The starting design was a 125-residue nanobody with no dependable predicted position on its target, small, acid-soluble spore protein I from Bacillus anthracis. All structures and outcomes here were computed, and none was confirmed by experiment.

Target sequence: MSFNLRGAVLANVSGNTQDQLQETIVDAIQSGEEKMLPGLGVLFEVIWKNADENEKHEMLETLEQGLKK

Starting nanobody: EVQLVESGGGVVQPGGSLRLSCAASGFTFSSYVMYWYRQAAGIERELIAYINRNGVTNYVDSVKGRFTISRDNSENTMYLQMNSLRAEDTGLYYCARTDGLLAPPGVYDGDMDHWGQGTLVTVSS

A model of the two together, with the target as the first chain:
Amino acid sequence: MSFNLRGAVLANVSGNTQDQLQETIVDAIQSGEEKMLPGLGVLFEVIWKNADENEKHEMLETLEQGLKK
Amino acid sequence: EVQLVESGGGVVQPGGSLRLSCAASGFTFSSYVMYWYRQAAGIERELIAYINRNGVTNYVDSVKGRFTISRDNSENTMYLQMNSLRAEDTGLYYCARTDGLLAPPGVYDGDMDHWGQGTLVTVSS
Repeated sequence: MSFNLRGAVLANVSGNTQDQLQETIVDAIQSGEEKMLPGLGVLFEVIWKNADENEKHEMLETLEQGLKK
Repeated sequence: EVQLVESGGGVVQPGGSLRLSCAASGFTFSSYVMYWYRQAAGIERELIAYINRNGVTNYVDSVKGRFTISRDNSENTMYLQMNSLRAEDTGLYYCARTDGLLAPPGVYDGDMDHWGQGTLVTVSS
């Protein structure tokens, strides 16, 4: 196999339930390790590509508010 | 503390089979993706297979169809069944674990947190 970030992250979380995904995301954030950031980006890419326009709008509102702090 | 202990290596003839084990302790084994690497003399370690927490497996092309990775979460153990062994499979076999599921190997230098000491596989006639 050829290793690439997107493929490796997706393989690692393949079959994960919503509870497992939450655990993974929270652990990555709480670790504070910068090496987790590209993987979080891959997950966000999946979320964005599968979101409808209302969901995207809500995500952007949350992001905009978080950046104002 | 995190410990990974490989076993099952040995000397075998070409075409033979071996089953490697990786006994894990000091962490919640069932929550992690586990990896097998190998290292031939004078060469960098290479990833050969991994298995995620739900049993989804991945292999490099050179071992696909010959090697089978598996895990038994109740025994905190990962396995590598190696069939149809070839001379080029000779090397030191390591199991490994990352810090987290979002930091897969090969993206950053020093990707793996924890390694075992390795178990030697020699394929020779």

Residues are numbered sequentially along each chain, not by an antibody scheme. Each variant was made from, and compared with, the best design so far, called the working design.

## Variant 1: G100H

With G100H in the binder's CDR3 loop, predicted affinity was about the same. The nanobody lacked a settled position with either glycine or histidine, so the starting sequence remained the working design.

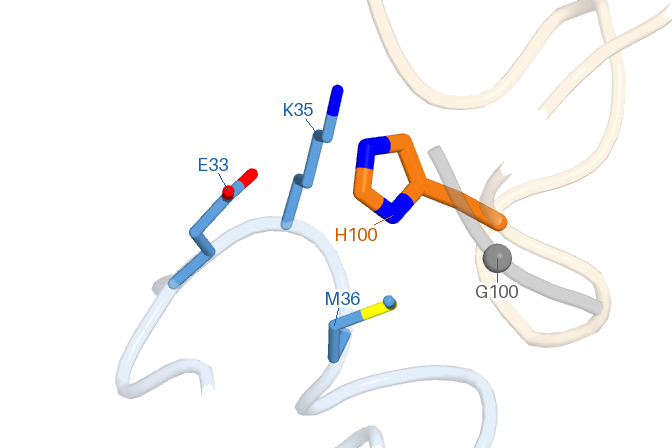
G100H near target Glu33, Lys35 and Met36, with the old side chain in gray, the new one in orange and target residues in blue. Throughout, dashed lines are the polar contacts of just the one model drawn; the text counts only contacts that most of the models share.

## Variant 2: V33P, G100H, A103G, G106S

Introduced together, V33P in CDR1 and G100H, A103G and G106S in CDR3 produced a large gain in predicted binding. The nanobody now had a defined pose, in which its His100 hydrogen-bonded to target Asp27 and Glu33 and lay against Asp27, Ser31 and Met36. Binder Pro33 rested on target Asn12, while binder Gly103 and Ser106 grazed target Asn12 and Phe3, respectively.

Histidine can donate hydrogen bonds to acidic side chains, but it had not helped alone. Perhaps the other edits reshaped the loops so that it could reach. All four were carried forward.

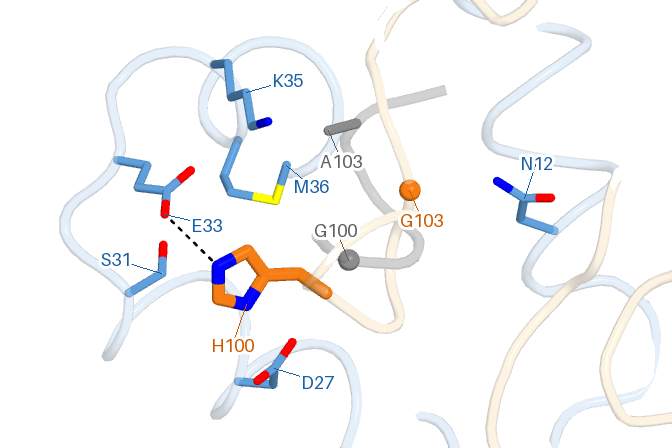
G100H and A103G with target Asn12, Asp27, Ser31, Glu33 and Met36.

## Variant 3: R53K, Y108G

With R53K in CDR2 and Y108G in CDR3, the target was predicted to be held far more weakly. Binder Arg53 had leaned on target Gln20 and formed a salt bridge with Glu23, while binder Tyr108 had lain against target Phe3. The variant could no longer be placed reliably. Lysine keeps the charge but lacks arginine's broad hydrogen-bonding tip, and glycine removes the aromatic ring, so either edit could have been responsible.

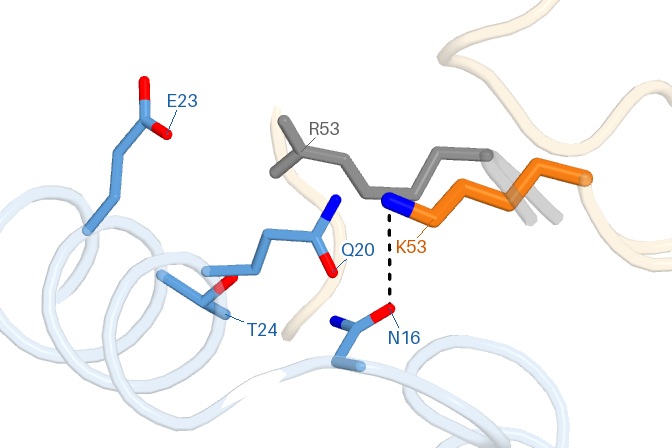
R53K beside target Asn16, Gln20, Glu23 and Thr24.

## Variant 4: H100G, L101P, G103F, Y108G

The CDR3 edits H100G, L101P, G103F and Y108G made predicted binding weaker. The pose shifted, and neither new glycine kept a stable contact. Binder Leu101 had lain along target Glu23, Thr24 and Asp27, whereas Pro101 met Asn12 and Thr24, with its backbone hydrogen bond going to Asn12 instead of Asp27. Binder Phe103 settled on target Lys35 and Met36, and binder Asp99 replaced Asp113 in a salt bridge with that lysine. The new contacts apparently did not repay the losses.

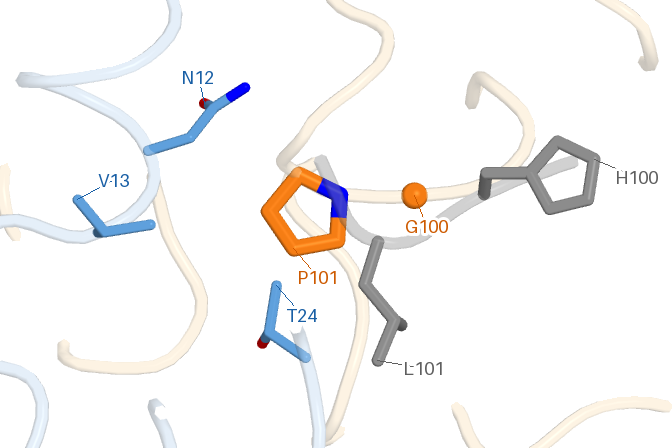
L101P and H100G near target Asn12, Val13 and Thr24, with the old binder laid onto the new pose.

## Variant 5: G103F

Versus the working design, G103F alone was predicted to be the stronger binder. Where glycine had only brushed target Asn12, phenylalanine covered Leu5, Ala8, Val9 and Asn12, and its backbone hydrogen-bonded to Asn12. Burying a ring against this largely nonpolar helical surface probably outweighed the loss of binder Pro33's contact with target Asn12. The edit was kept.

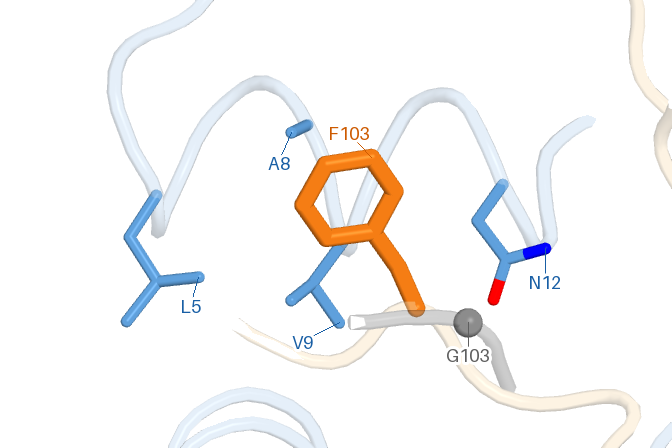
G103F with target Leu5, Ala8, Val9 and Asn12.

## Variant 6: F103G, Y108S

The binder bearing F103G and Y108S was predicted to engage the target less tightly. Its Gly103 only skimmed target Asn12 and Met36, giving up the nonpolar patch. Binder Tyr108 had touched target Phe3 and Leu5 and hydrogen-bonded to the backbone of Asn4, but serine found no lasting partner. Undoing the previous gain could account for the decline, so the cost of Y108S remained unclear.

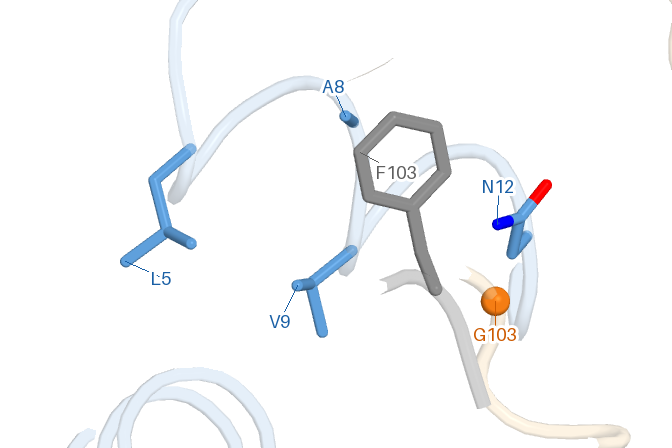
F103G with target Leu5, Ala8, Val9 and Asn12.

## Variant 7: Y50Q

Once Y50Q was in CDR2, predicted affinity was far lower. Glutamine retained tyrosine's hydrogen bond to the backbone of target Ala8, added one to Asn12 and touched Phe3. Among the changes nearby, however, binder Asn52 lost its bond to the backbone of target Asn12, and binder Asn54 lost its bond to target Gln20. The aromatic ring may have helped seat CDR2, though the mixed gains and losses do not explain so large a drop.

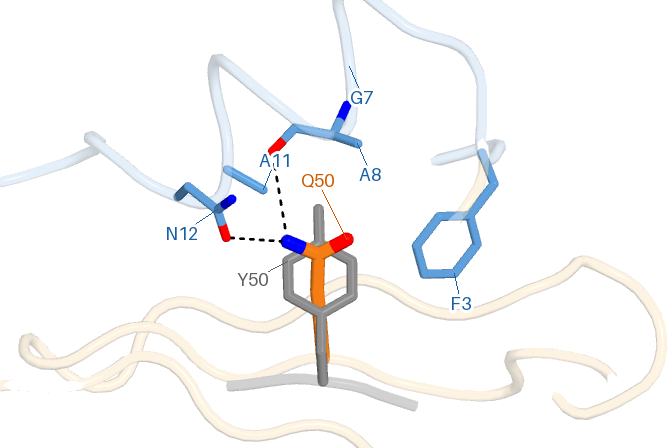
Y50Q near target Phe3, Ala8, Ala11 and Asn12.

## Variant 8: Y50T, N52S, Y59N, H100N

Introduced into the working design, Y50T, N52S and Y59N in CDR2 and H100N in CDR3 produced a large loss in modelled binding. Binder Asn52 had hydrogen-bonded to the target backbone at Ala11, Asn12 and Ser14, while the shorter serine merely rested on Asn12. Binder Thr50 touched target Phe3 but lacked the bond to Ala8, and binder Asn59 scarcely reached that phenylalanine. Binder Asn100 kept only the contact with target Met36. Lost hydrogen bonds were a plausible cause, but no single edit could be blamed.

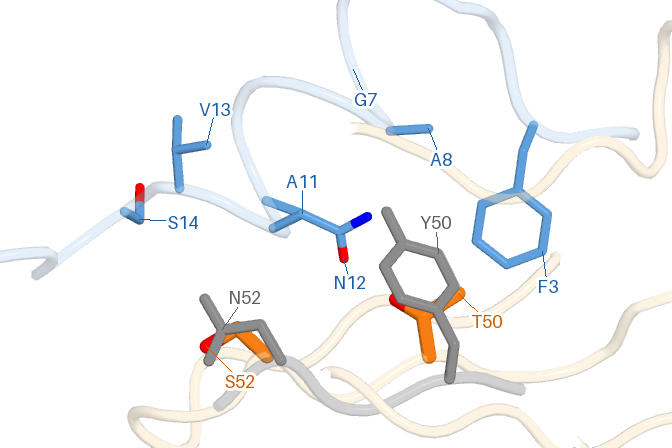
N52S and Y50T with target Phe3, Ala8, Ala11, Asn12 and Ser14.

## Variant 9: N52R

N52R made predicted binding far weaker, and the nanobody no longer had a reliable pose. Asparagine's compact amide can both donate and accept hydrogen bonds, which suited the target backbone at Ala11, Asn12 and Ser14. The long, charged arginine probably could not fit that close arrangement.

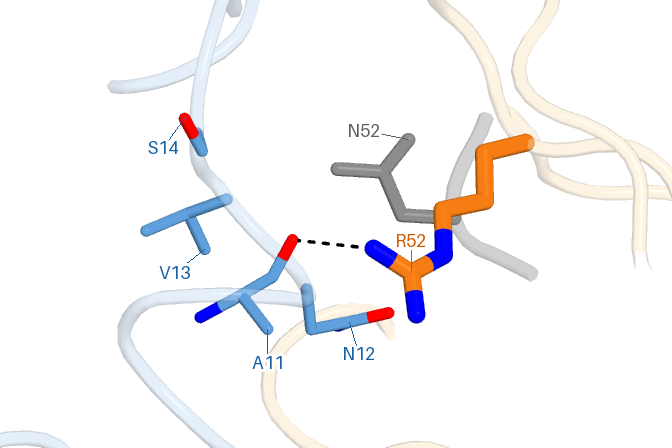
N52R beside target Ala11, Asn12, Val13 and Ser14.

## Variant 10: R53F, N54T

With R53F and N54T in CDR2, the target was expected to be held far more weakly. Again, no trustworthy pose emerged. Phenylalanine could not reproduce binder Arg53's salt bridge with target Glu23. Binder Asn54 had hydrogen-bonded to target Asn16, Gln20 and the backbone of Gly15, a network that the shorter, branched threonine might not span. Either loss may have mattered.

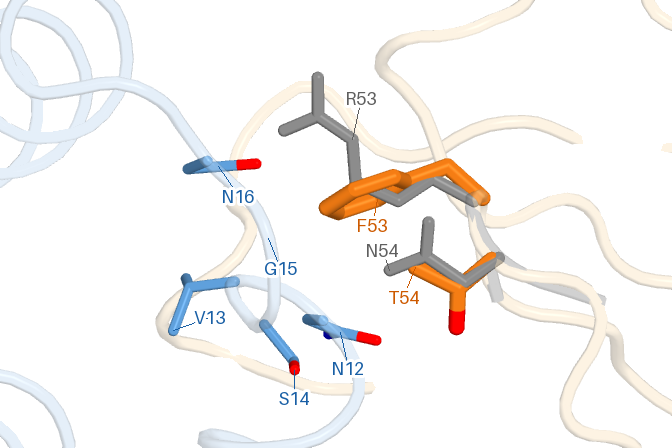
R53F and N54T near target Asn12 through Asn16, with the old binder laid onto the new pose.

## Variant 11: V56Y

Versus the working design, the V56Y variant was predicted to be the weaker binder. This CDR2 valine had rested on target Ser14, and tyrosine reached Gly15 as well. Elsewhere, binder Asp111 gained a salt bridge with target Lys35, while binder His100 let go of target Asp27 and Ser31. The bulkier ring may have nudged the binder, but the contacts gave no clear explanation.

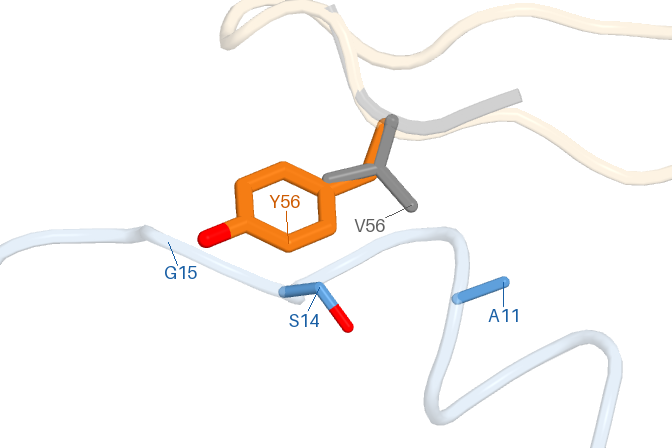
V56Y with target Ala11, Ser14 and Gly15.

## Variant 12: N58Y, Y108G

The binder bearing N58Y and Y108G was computed to engage the target far less tightly. In CDR2, Asn58 had only grazed target Ala11, whereas tyrosine lay on target Phe3, Gly7 and Ala8 and bonded to the backbone of Asn4. Binder position 108 lost its hold on that same end of the target, and binder Asn54 and His100 lost hydrogen bonds to target Gln20 and Asp27, respectively. One tyrosine seemingly could not stand in for the other, although the new ring may itself have been disruptive.

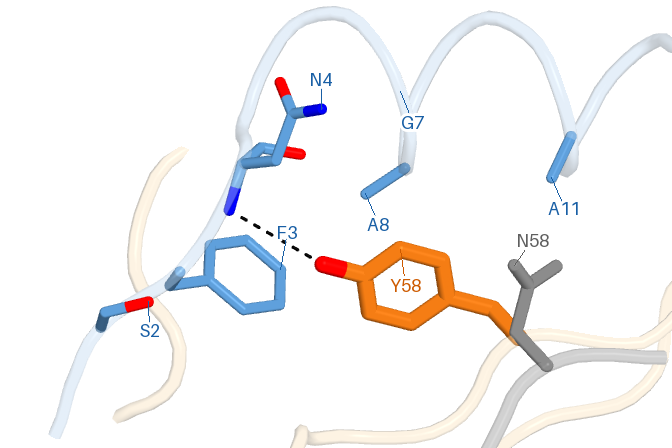
N58Y near target Phe3, Asn4, Gly7, Ala8 and Ala11.

## Variant 13: Y50W, N58V

Once Y50W and N58V were in CDR2, predicted affinity was higher. Binder Trp50 gave up tyrosine's hydrogen bond and instead spread across target Ala8, Ala11 and Asn12, where the small alanines leave room for a broad ring. Binder Val58, like the asparagine before it, hardly met target Ala11. Tryptophan was thus the likelier contributor, though it was never tested alone.

Binder His100 lost its contacts with target Asp27 and Ser31 here too, suggesting that they were dispensable. Both edits joined the working design.

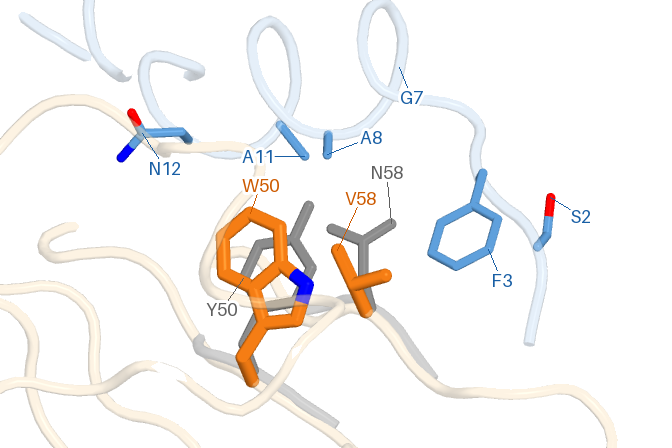
Y50W and N58V with target Phe3, Ala8, Ala11 and Asn12.

## Variant 14: N52Y, L102N, F103I, P104L

Together, N52Y in CDR2 and L102N, F103I and P104L in CDR3 produced a large loss in predicted binding and left the pose uncertain. Binder Leu102 had nestled among target Thr24, Ala28, Gly39, Leu40 and Leu43, a mostly nonpolar site ill suited to asparagine. The other edits removed the binder's Asn52 amide, its Phe103 ring and the rigid Pro104, which had rested on target Lys35 and Met36. Any of these could have contributed.

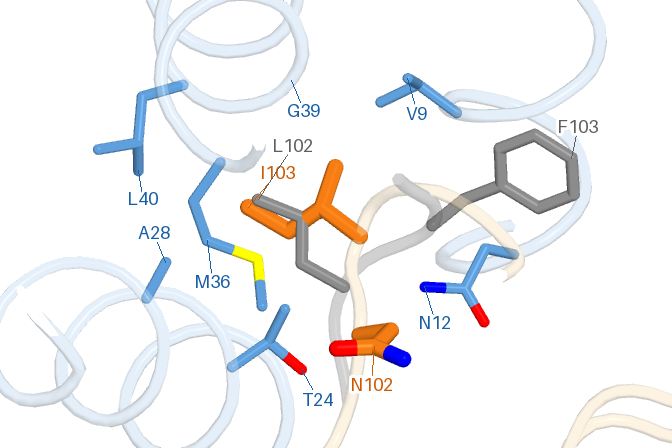
F103I and L102N with target Val9, Asn12, Thr24, Ala28, Gly39 and Leu40.

## Variant 15: W50Y, T57I, D99E, Y108G

With W50Y and T57I in CDR2 and D99E and Y108G in CDR3, the target was predicted to be held far more weakly. Binder Tyr50 traded tryptophan's broad contact for the earlier bond to the backbone of target Ala8, and binder Gly108 left target Met1 and Phe3. Binder positions 57 and 99 had no consistent contact before or after. Binder Leu47 and Val58 picked up target Phe3, but the binder's His100, Pro104 and Pro105 each lost contacts. Reduced aromatic packing was a plausible, unproven cause.

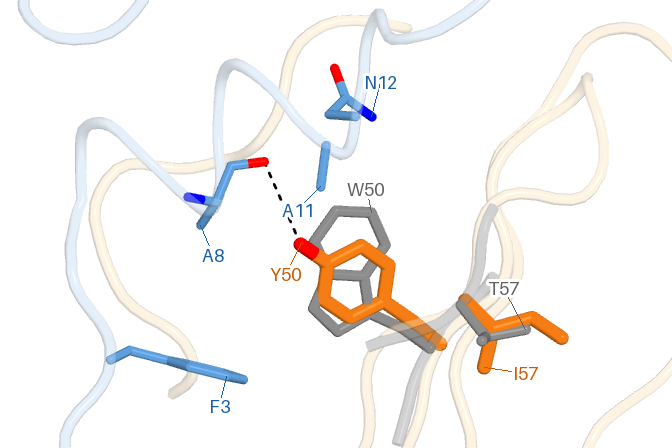
W50Y and T57I near target Phe3, Ala8, Ala11 and Asn12.

## The final design

Variant 13 was the best overall, carrying V33P, Y50W, N58V, G100H, A103F and G106S relative to the start. It was predicted to bind far better than the starting design, with moderate confidence in its interface.

Final sequence: EVQLVESGGGVVQPGGSLRLSCAASGFTFSSYPMYWYRQAAGIERELIAWINRNGVTVYVDSVKGRFTISRDNSENTMYLQMNSLRAEDTGLYYCARTDHLLFPPSVYDGDMDHWGQGTLVTVSS

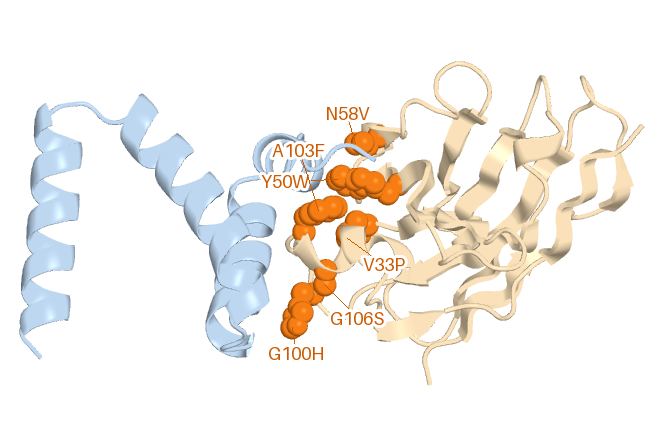
The final complex, with the target in pale blue, the binder in pale orange and side chains that differ from the start as orange spheres.

## What this target wants

The predictions favored a nonpolar CDR3 against the target's helices. Binder Leu101 lay along target Glu23, Thr24 and Asp27, binder Leu102 sat near target Leu40 and Leu43, and binder Phe103 covered target Leu5, Ala8 and Val9. That phenylalanine was the only gain traced to a single edit. The binder's His100, Pro104 and Pro105 extended the surface, and its Tyr108 met target Met1 and Phe3.

In CDR2, they favored a large aromatic at position 50 over target Ala8, Ala11 and Asn12, followed by well-fitted polar groups: compact amides at binder positions 52 and 54 to bond with the target backbone, and arginine at 53 to pair with target Glu23.

They argued against glutamine at binder position 50, arginine at 52 and tyrosine at 56. Every variant lacking binder Tyr108 also fared worse, though always with other edits present. Extra contacts alone were a poor guide, and the favored design combined aromatic packing with intact hydrogen bonds from the binder's Asn52 and Asn54.